# A minibinder for a Chloroflexota molybdopterin synthase sulfur carrier subunit

The binder covered a largely nonpolar surface on the sulfur carrier subunit of molybdopterin synthase from Chloroflexota, formed by short helical stretches and neighboring loops. All structures and binding effects here were computed, not measured, and may be mistaken.

Target sequence: MTTVHVRLYAGLQDMIGARDIDMDLPAGATVARLREQLGQQYPVVQAFLPVLVCAVDEEYVPNEHVLREGDRVALIPPVSGGR

Starting binder: PSMLERLKEALKGEEPAEDAARQMMSYLGVSPEEAERILEEYRELARRSGRSLGEPIAELMVDFMEALEAGGREEARRVFRELREEVLRELRAQ

Here is the predicted structure of the unmutated complex.
């Protein structure tokens, strides 16, 4: 198991009820797995998962990025310039 | 691509759009019975405008996220009710 520290931004904080959460993931899990597990725990965020930006240690990472123990993960809804 | 365009892509197909709407409404405290009535209103709106259901639902999701950022769940409830009234007015204006 790998534990990562997830910081939630913008409306995600309200949907999940926390600014920061710890997530336990299978060893070797990617960002894609983190997104999937988050949606399983918090169904309201499922539809937003494909559009969230993920950063690890302040660098944007793709879904294939492998997470490591203690990684600091940020999940950020993209900024909307309007409709 | 914009958040709206990314959501429209993610909501291709009727079932993903319906699931997203139900989850937003559940989060806002809308009963399942009322949620199904509201969803039918959105289906009818989409049908009359020649759009897939995913298009108005994606628009709703953008407004929902913006409302959460502005004032949390309470603001999101208020905005959701306003948007529902607009849908109903459009359906009546037939």
């Amino acid at each position: 198991m790998t534990t990562v520290h997830v910081r939630l931004y913008a409306g995600l904080q309200d949907m999940i009820g926390a600014r920061d959460i710890d997530m336990d993931l299978p060893a070797g899990a990617t960002v894609a797995r983190l997104r999937e597990q988050l949606g399983q725990q918090y169904p309201v965020v499922q539809a937003f998962l494909p559009v969230l930006v993920c950063a690890v240690d302040e660098e944007y990472v793709p879904n294939e990025h492998v997470l490591r123990e203690g990684d600091r993960v940020a999940l950020i809804p993209p900024v909307s310039g309007g409709r | 691509p914009s958040m709206l365009e990314r959501l429209k892509e993610a909501l291709k197909g009727e079932e993903p759009a319906e699931d997203a709407a139900r989850q937003m409404m559940s989060y806002l405290g809308v009963s399942p019975e009322e949620a199904e009535r509201i969803l039918e209103e959105y289906r009818e709106l989409a049908r009359r405008s020649g759009r897939s259901l995913g298009e108005p639902i994606a628009e709703l999701m953008v407004d929902f996220m913006e409302a959460l950022e502005a004032g949390g769940r309470e603001e999101a409830r208020r905005v959701f009710r306003e948007l529902r009234e607009e849908v109903l007015r459009e359906l009546r204006a037939q």

Helices 1, 2 and 4 of the binder faced the target. Each trial was built on the best design so far and compared with it, and swaps were kept only where stated. All swaps refer to the binder.

## Trial 1

M3D + E69Q + R73M yielded a much looser predicted binder. Binder M3 had rested on target F48 and P78, and E69 on target A10, while R73 had no consistent partner. The variant could not be placed reliably. A charged aspartate beside F48 was a plausible cause, though the swaps were not separated.

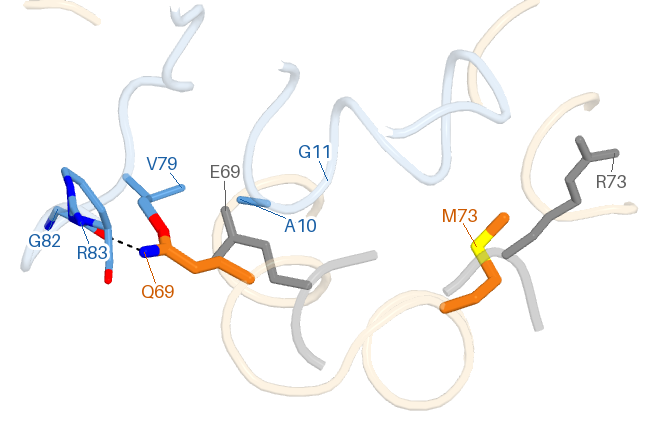
E69Q + R73M near target A10, G11 and V79, with old side chains gray, new ones orange and target residues blue. Here and below, any dashes link polar atoms that lie close in one sampled model; the description keeps to bonds found in a majority of the models.

## Trial 2

Per the model, E66L probably made little difference to affinity. The glutamate had hydrogen-bonded to target S80, whereas leucine only grazed target V79. That bond therefore seemed dispensable, but the swap offered no advantage and was not kept.

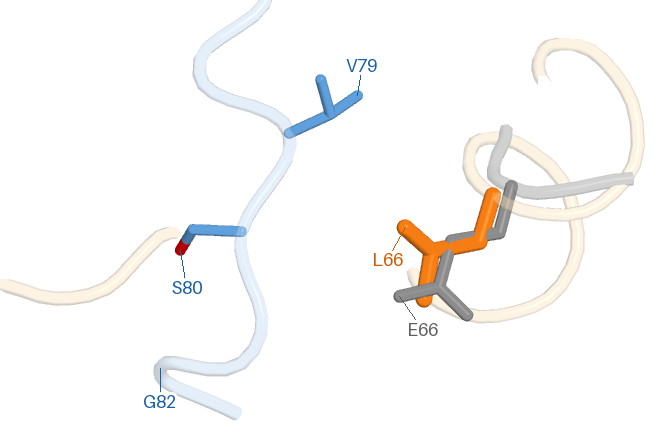
E66L beside target V79, S80 and G82.

## Trial 3

Introducing Q23A + M61P sharply decreased predicted affinity. Binder Q23 had only brushed target P43, V44 and Q46, but M61 had lain against target A47 and F48. No dependable binding mode remained. Proline was the likelier culprit, since it removed a long nonpolar side chain and could disrupt helix 4.

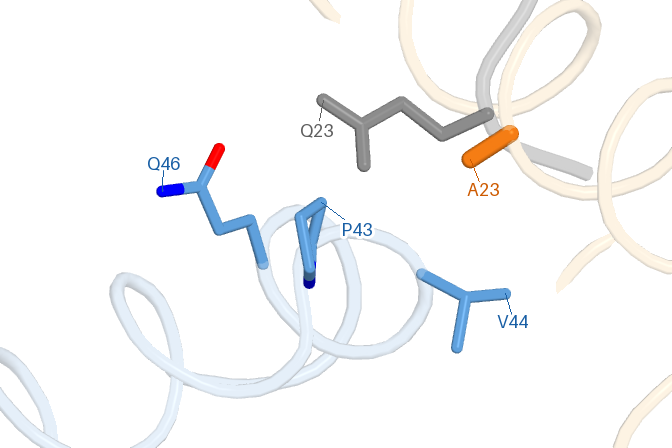
Q23A, laid onto the earlier design's pose, near target P43, V44 and Q46.

## Trial 4

In this model, Q23P appeared to leave the binder far worse at binding, with no settled position on the target. Because the glutamine's contacts had been so light, the loss probably came from the backbone: proline lacks the amide hydrogen needed to continue helix 2.

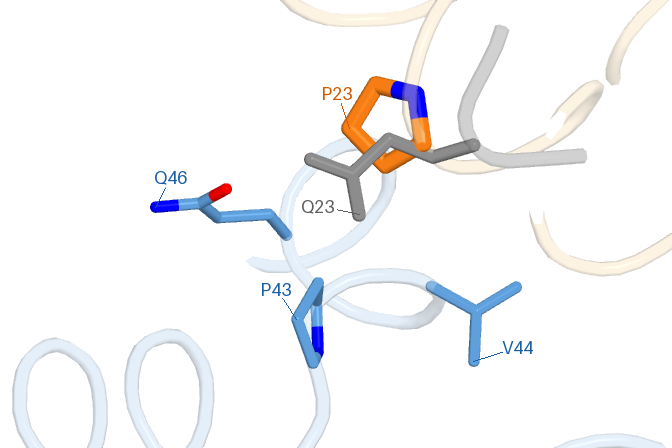
Q23P near target P43, V44 and Q46.

## Trial 5

M65I + R73N gave a binder predicted to be much looser. Binder M65 had reached target G11, M15, F48 and P77, while R73 had no regular contact. The new complex was uncertain. Shorter, β-branched isoleucine may have failed to fill the space that flexible methionine occupied, although R73N could have contributed.

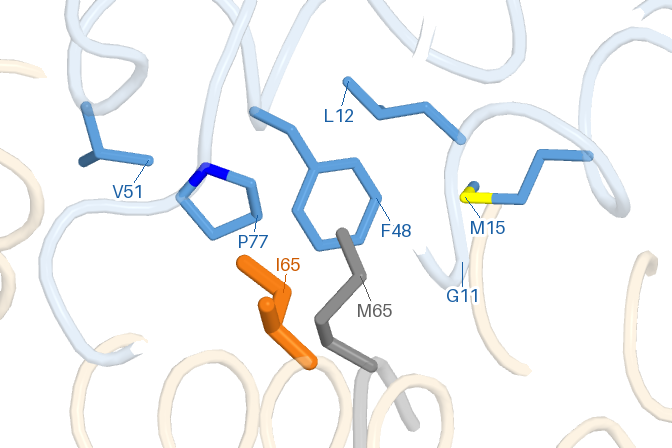
M65I among target G11, L12, M15, F48, V51 and P77.

## Trial 6

According to the model, Y27F + E59L probably boosted affinity, and the variant became the best design so far. Phenylalanine kept the tyrosine's packing against target M15 and V44 but gave up its hydrogen bond to the backbone of target D14. Position 59 had no lasting target contact before or after.

Elsewhere, binder Q23 and E69 gained hydrogen bonds to the backbones of target A47 and G11, respectively. The ring seemed to matter more than the hydroxyl, but neither swap could be credited alone.

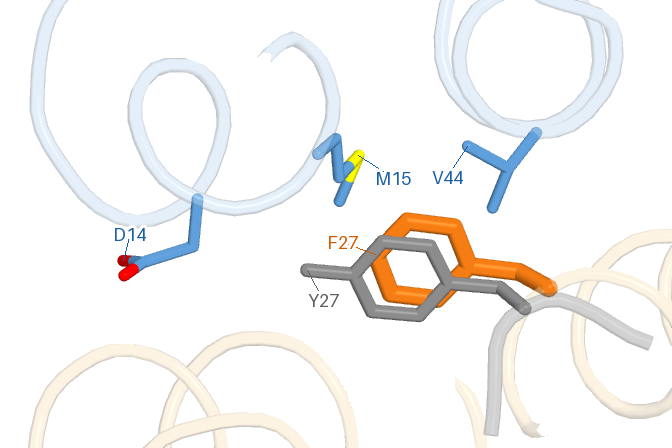
Y27F against target D14, M15 and V44.

## Trial 7

Introducing R6I + K12E + Q23A increased predicted affinity, and all three swaps were carried forward. Binder R6 had touched target V51, and isoleucine covered both V51 and P50, a nonpolar pair suited to a hydrocarbon side chain. A23 still met target P43 but lost the glutamine's bond to the A47 backbone. Position 12 stayed off the interface, and binder F27 added packing against target D14.

The individual contributions were unresolved, but alanine's acceptance here pointed further toward M61P as the problem in trial 3.

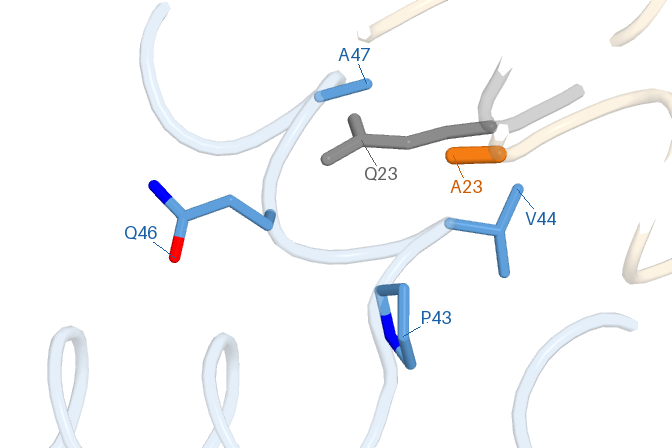
Q23A near target P43, V44, Q46 and A47.

## Trial 8

L4Q appeared to make the modelled binder much worse at binding. Binder L4 had no persistent target contact, yet the variant lacked a credible placement. The interface did not explain this, though the leucine may have supported the binder's own fold.

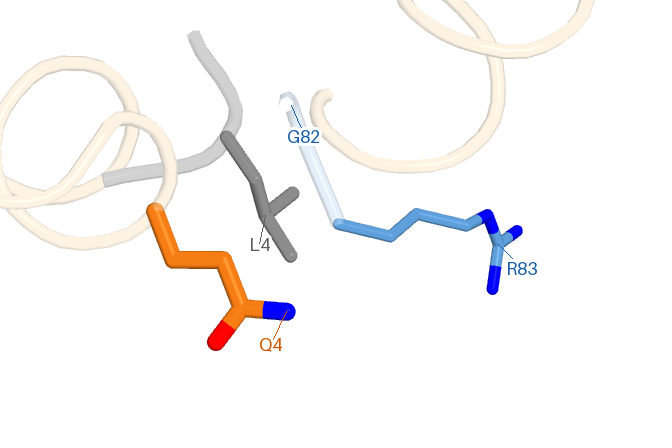
L4Q, laid onto the earlier design's pose, with target G82 and R83.

## Trial 9

L4I + D63G + L68T produced a far looser binder in the prediction. Of the original residues, only L68 had steadily touched the target, at D14 and M15, and the variant found no reliable fit. Threonine offered less nonpolar surface, and both it and glycine could weaken helix 4. The cause was not isolated.

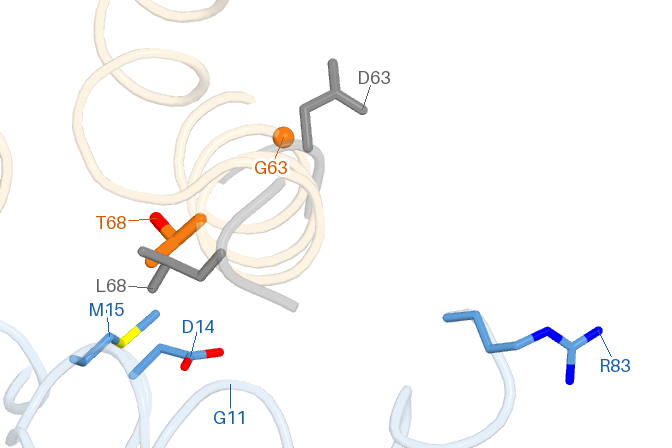
L68T + D63G with target G11, D14, M15 and R83.

## Trial 10

Per the model, L7I + F64E probably lowered affinity greatly. Binder L7 had sat against target V51, and F64 against target M15, V44 and F48. The resulting arrangement was poorly defined. Putting a carboxylate among those hydrophobic residues looked more costly than reshaping the leucine, though neither swap was tried alone.

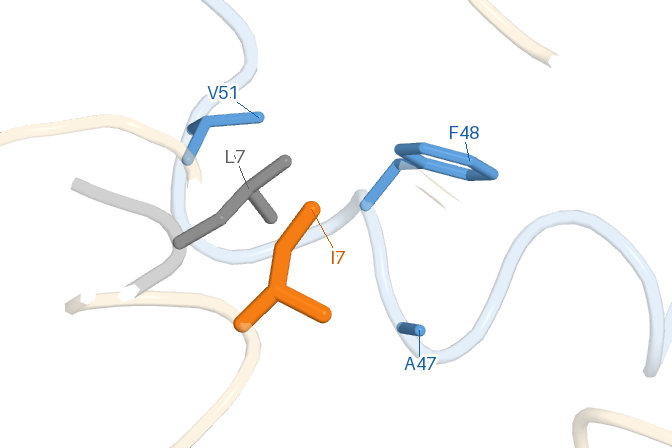
L7I near target A47, F48 and V51.

## Trial 11

Introducing A21H caused a large drop in predicted affinity and left the docking uncertain. Binder A21 lay away from the target, so no lost contact accounted for it. The bulkier histidine may have crowded the binder's helices.

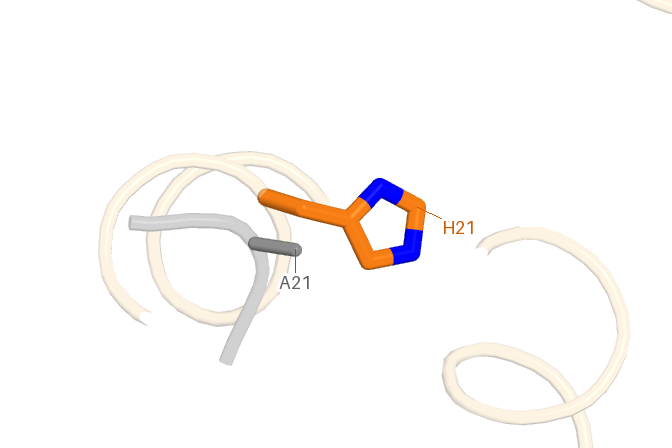
A21H, with no target residue close enough to be drawn.

## Trial 12

In this model, V62Y appeared to leave the binder far worse at binding. Binder V62 had no stable partner on the target, and the variant had no convincing orientation. The contacts gave no explanation, although a large ring might have displaced the neighboring interface residues on helix 4.

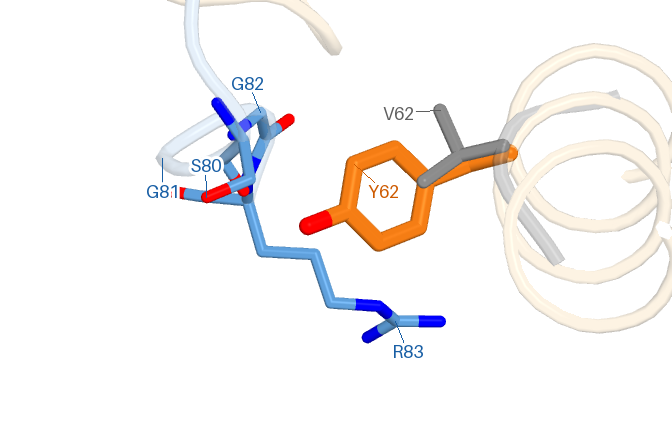
V62Y, laid onto the earlier design's pose, near target S80, G81, G82 and R83.

## Trial 13

P16V yielded a tighter predicted binder, which became the best design so far. Neither proline nor valine made steady contact with the target. The gain belonged to this swap but was presumably indirect, perhaps through a change in how the start of helix 2 was seated.

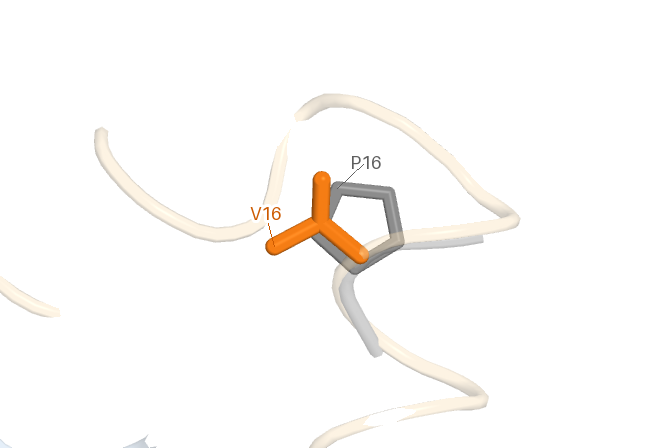
P16V, with no target residue near enough to be shown.

## Trial 14

The model indicated that I6Q + F27N probably cut affinity steeply. Binder I6 had covered target P50 and V51, and F27 had leaned on target D14, M15 and V44. No trustworthy complex emerged. Both swaps replaced nonpolar packing with polar amides, so either could have been responsible.

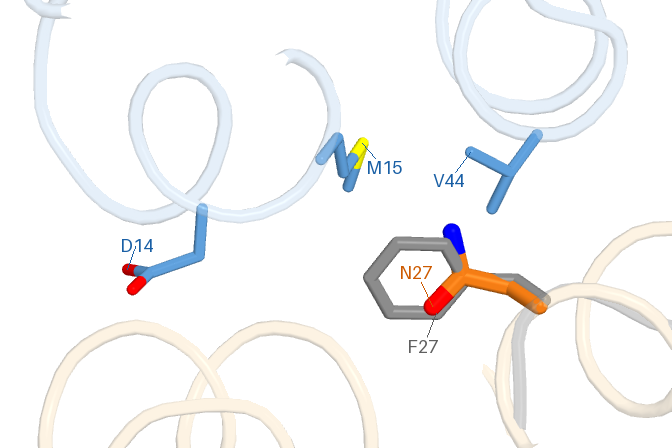
F27N, laid onto the earlier design's pose, beside target D14, M15 and V44.

## Trial 15

Introducing L59S + F64Y greatly decreased predicted affinity, and the binder's position became unclear. Binder F64 had nestled against target M15, V44 and F48, where a tyrosine hydroxyl might have lacked room or a partner. L59 had no regular target contact, but serine there could also have destabilized helix 4.

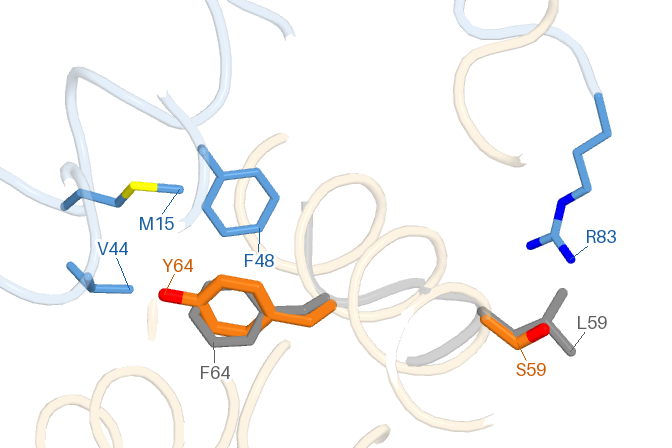
F64Y + L59S, laid onto the earlier design's pose, with target M15, V44, F48 and R83.

## Trial 16

In the model, L4M + I6E appeared to leave the binder much worse at binding, without a well-defined placement. Binder L4 had been off the interface, while I6 had contacted target P50 and V51. Glutamate probably suited that nonpolar pair poorly, but trial 8 had shown that position 4 was sensitive too.

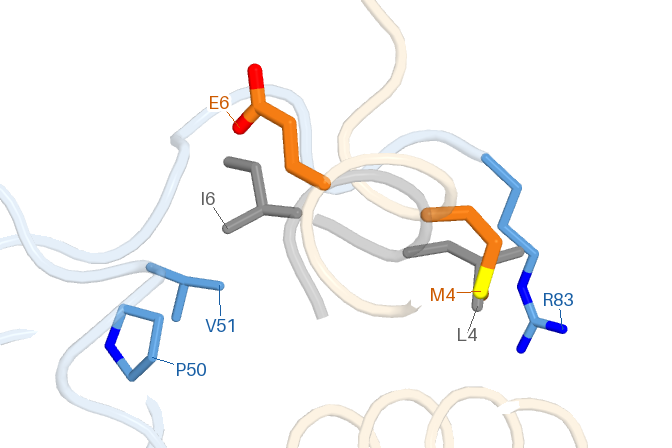
I6E + L4M, laid onto the earlier design's pose, with target P50, V51 and R83.

## The resulting design

The best design overall came from trial 13 and carried R6I + K12E + P16V + Q23A + Y27F + E59L. It was predicted to bind far better than the starting binder, with a confidently modelled interface.

Final binder: PSMLEILKEALEGEEVAEDAARAMMSFLGVSPEEAERILEEYRELARRSGRSLGEPIALLMVDFMEALEAGGREEARRVFRELREEVLRELRAQ

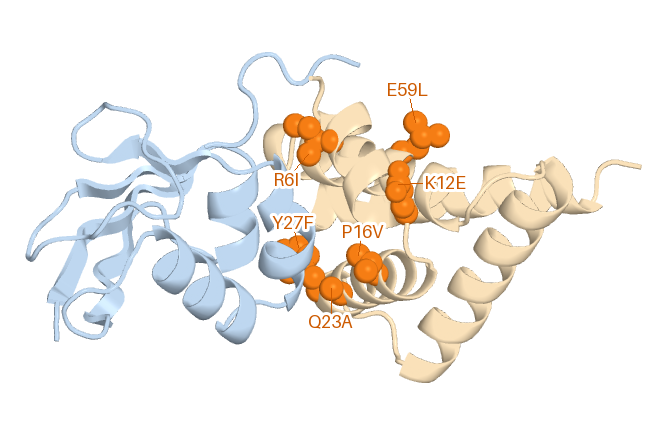
The whole final complex, with the target pale blue, the binder pale orange and side chains that differ from the start as orange spheres.

## What this target wants from a binder

The predictions favored nonpolar packing around target M15, V44 and F48. Binder F27 and F64 supplied aromatic rings without hydroxyls, M61 and M65 laid flexible chains against F48, and L68 covered target G11, D14 and M15. On helix 1, hydrophobic M3, I6, L7 and A10 together covered target F48, P50 and V51. At the edges, a small alanine at binder position 23 sufficed against target P43 and V44, and binder E69 rested on target A10. The hydrogen bonds from binder positions 23, 27 and 66 appeared expendable.

The predictions disfavored polar or charged replacements at binder positions 3, 6, 27, 64 and 68, and β-branching at 65, although all of that evidence came from combined swaps. They also argued against proline within helices 2 and 4 at positions 23 and 61. Away from direct contact, they favored valine over proline at 16, leucine at 4, and compact side chains at 21 and 62, probably because the binder's fold held the contacting residues in place.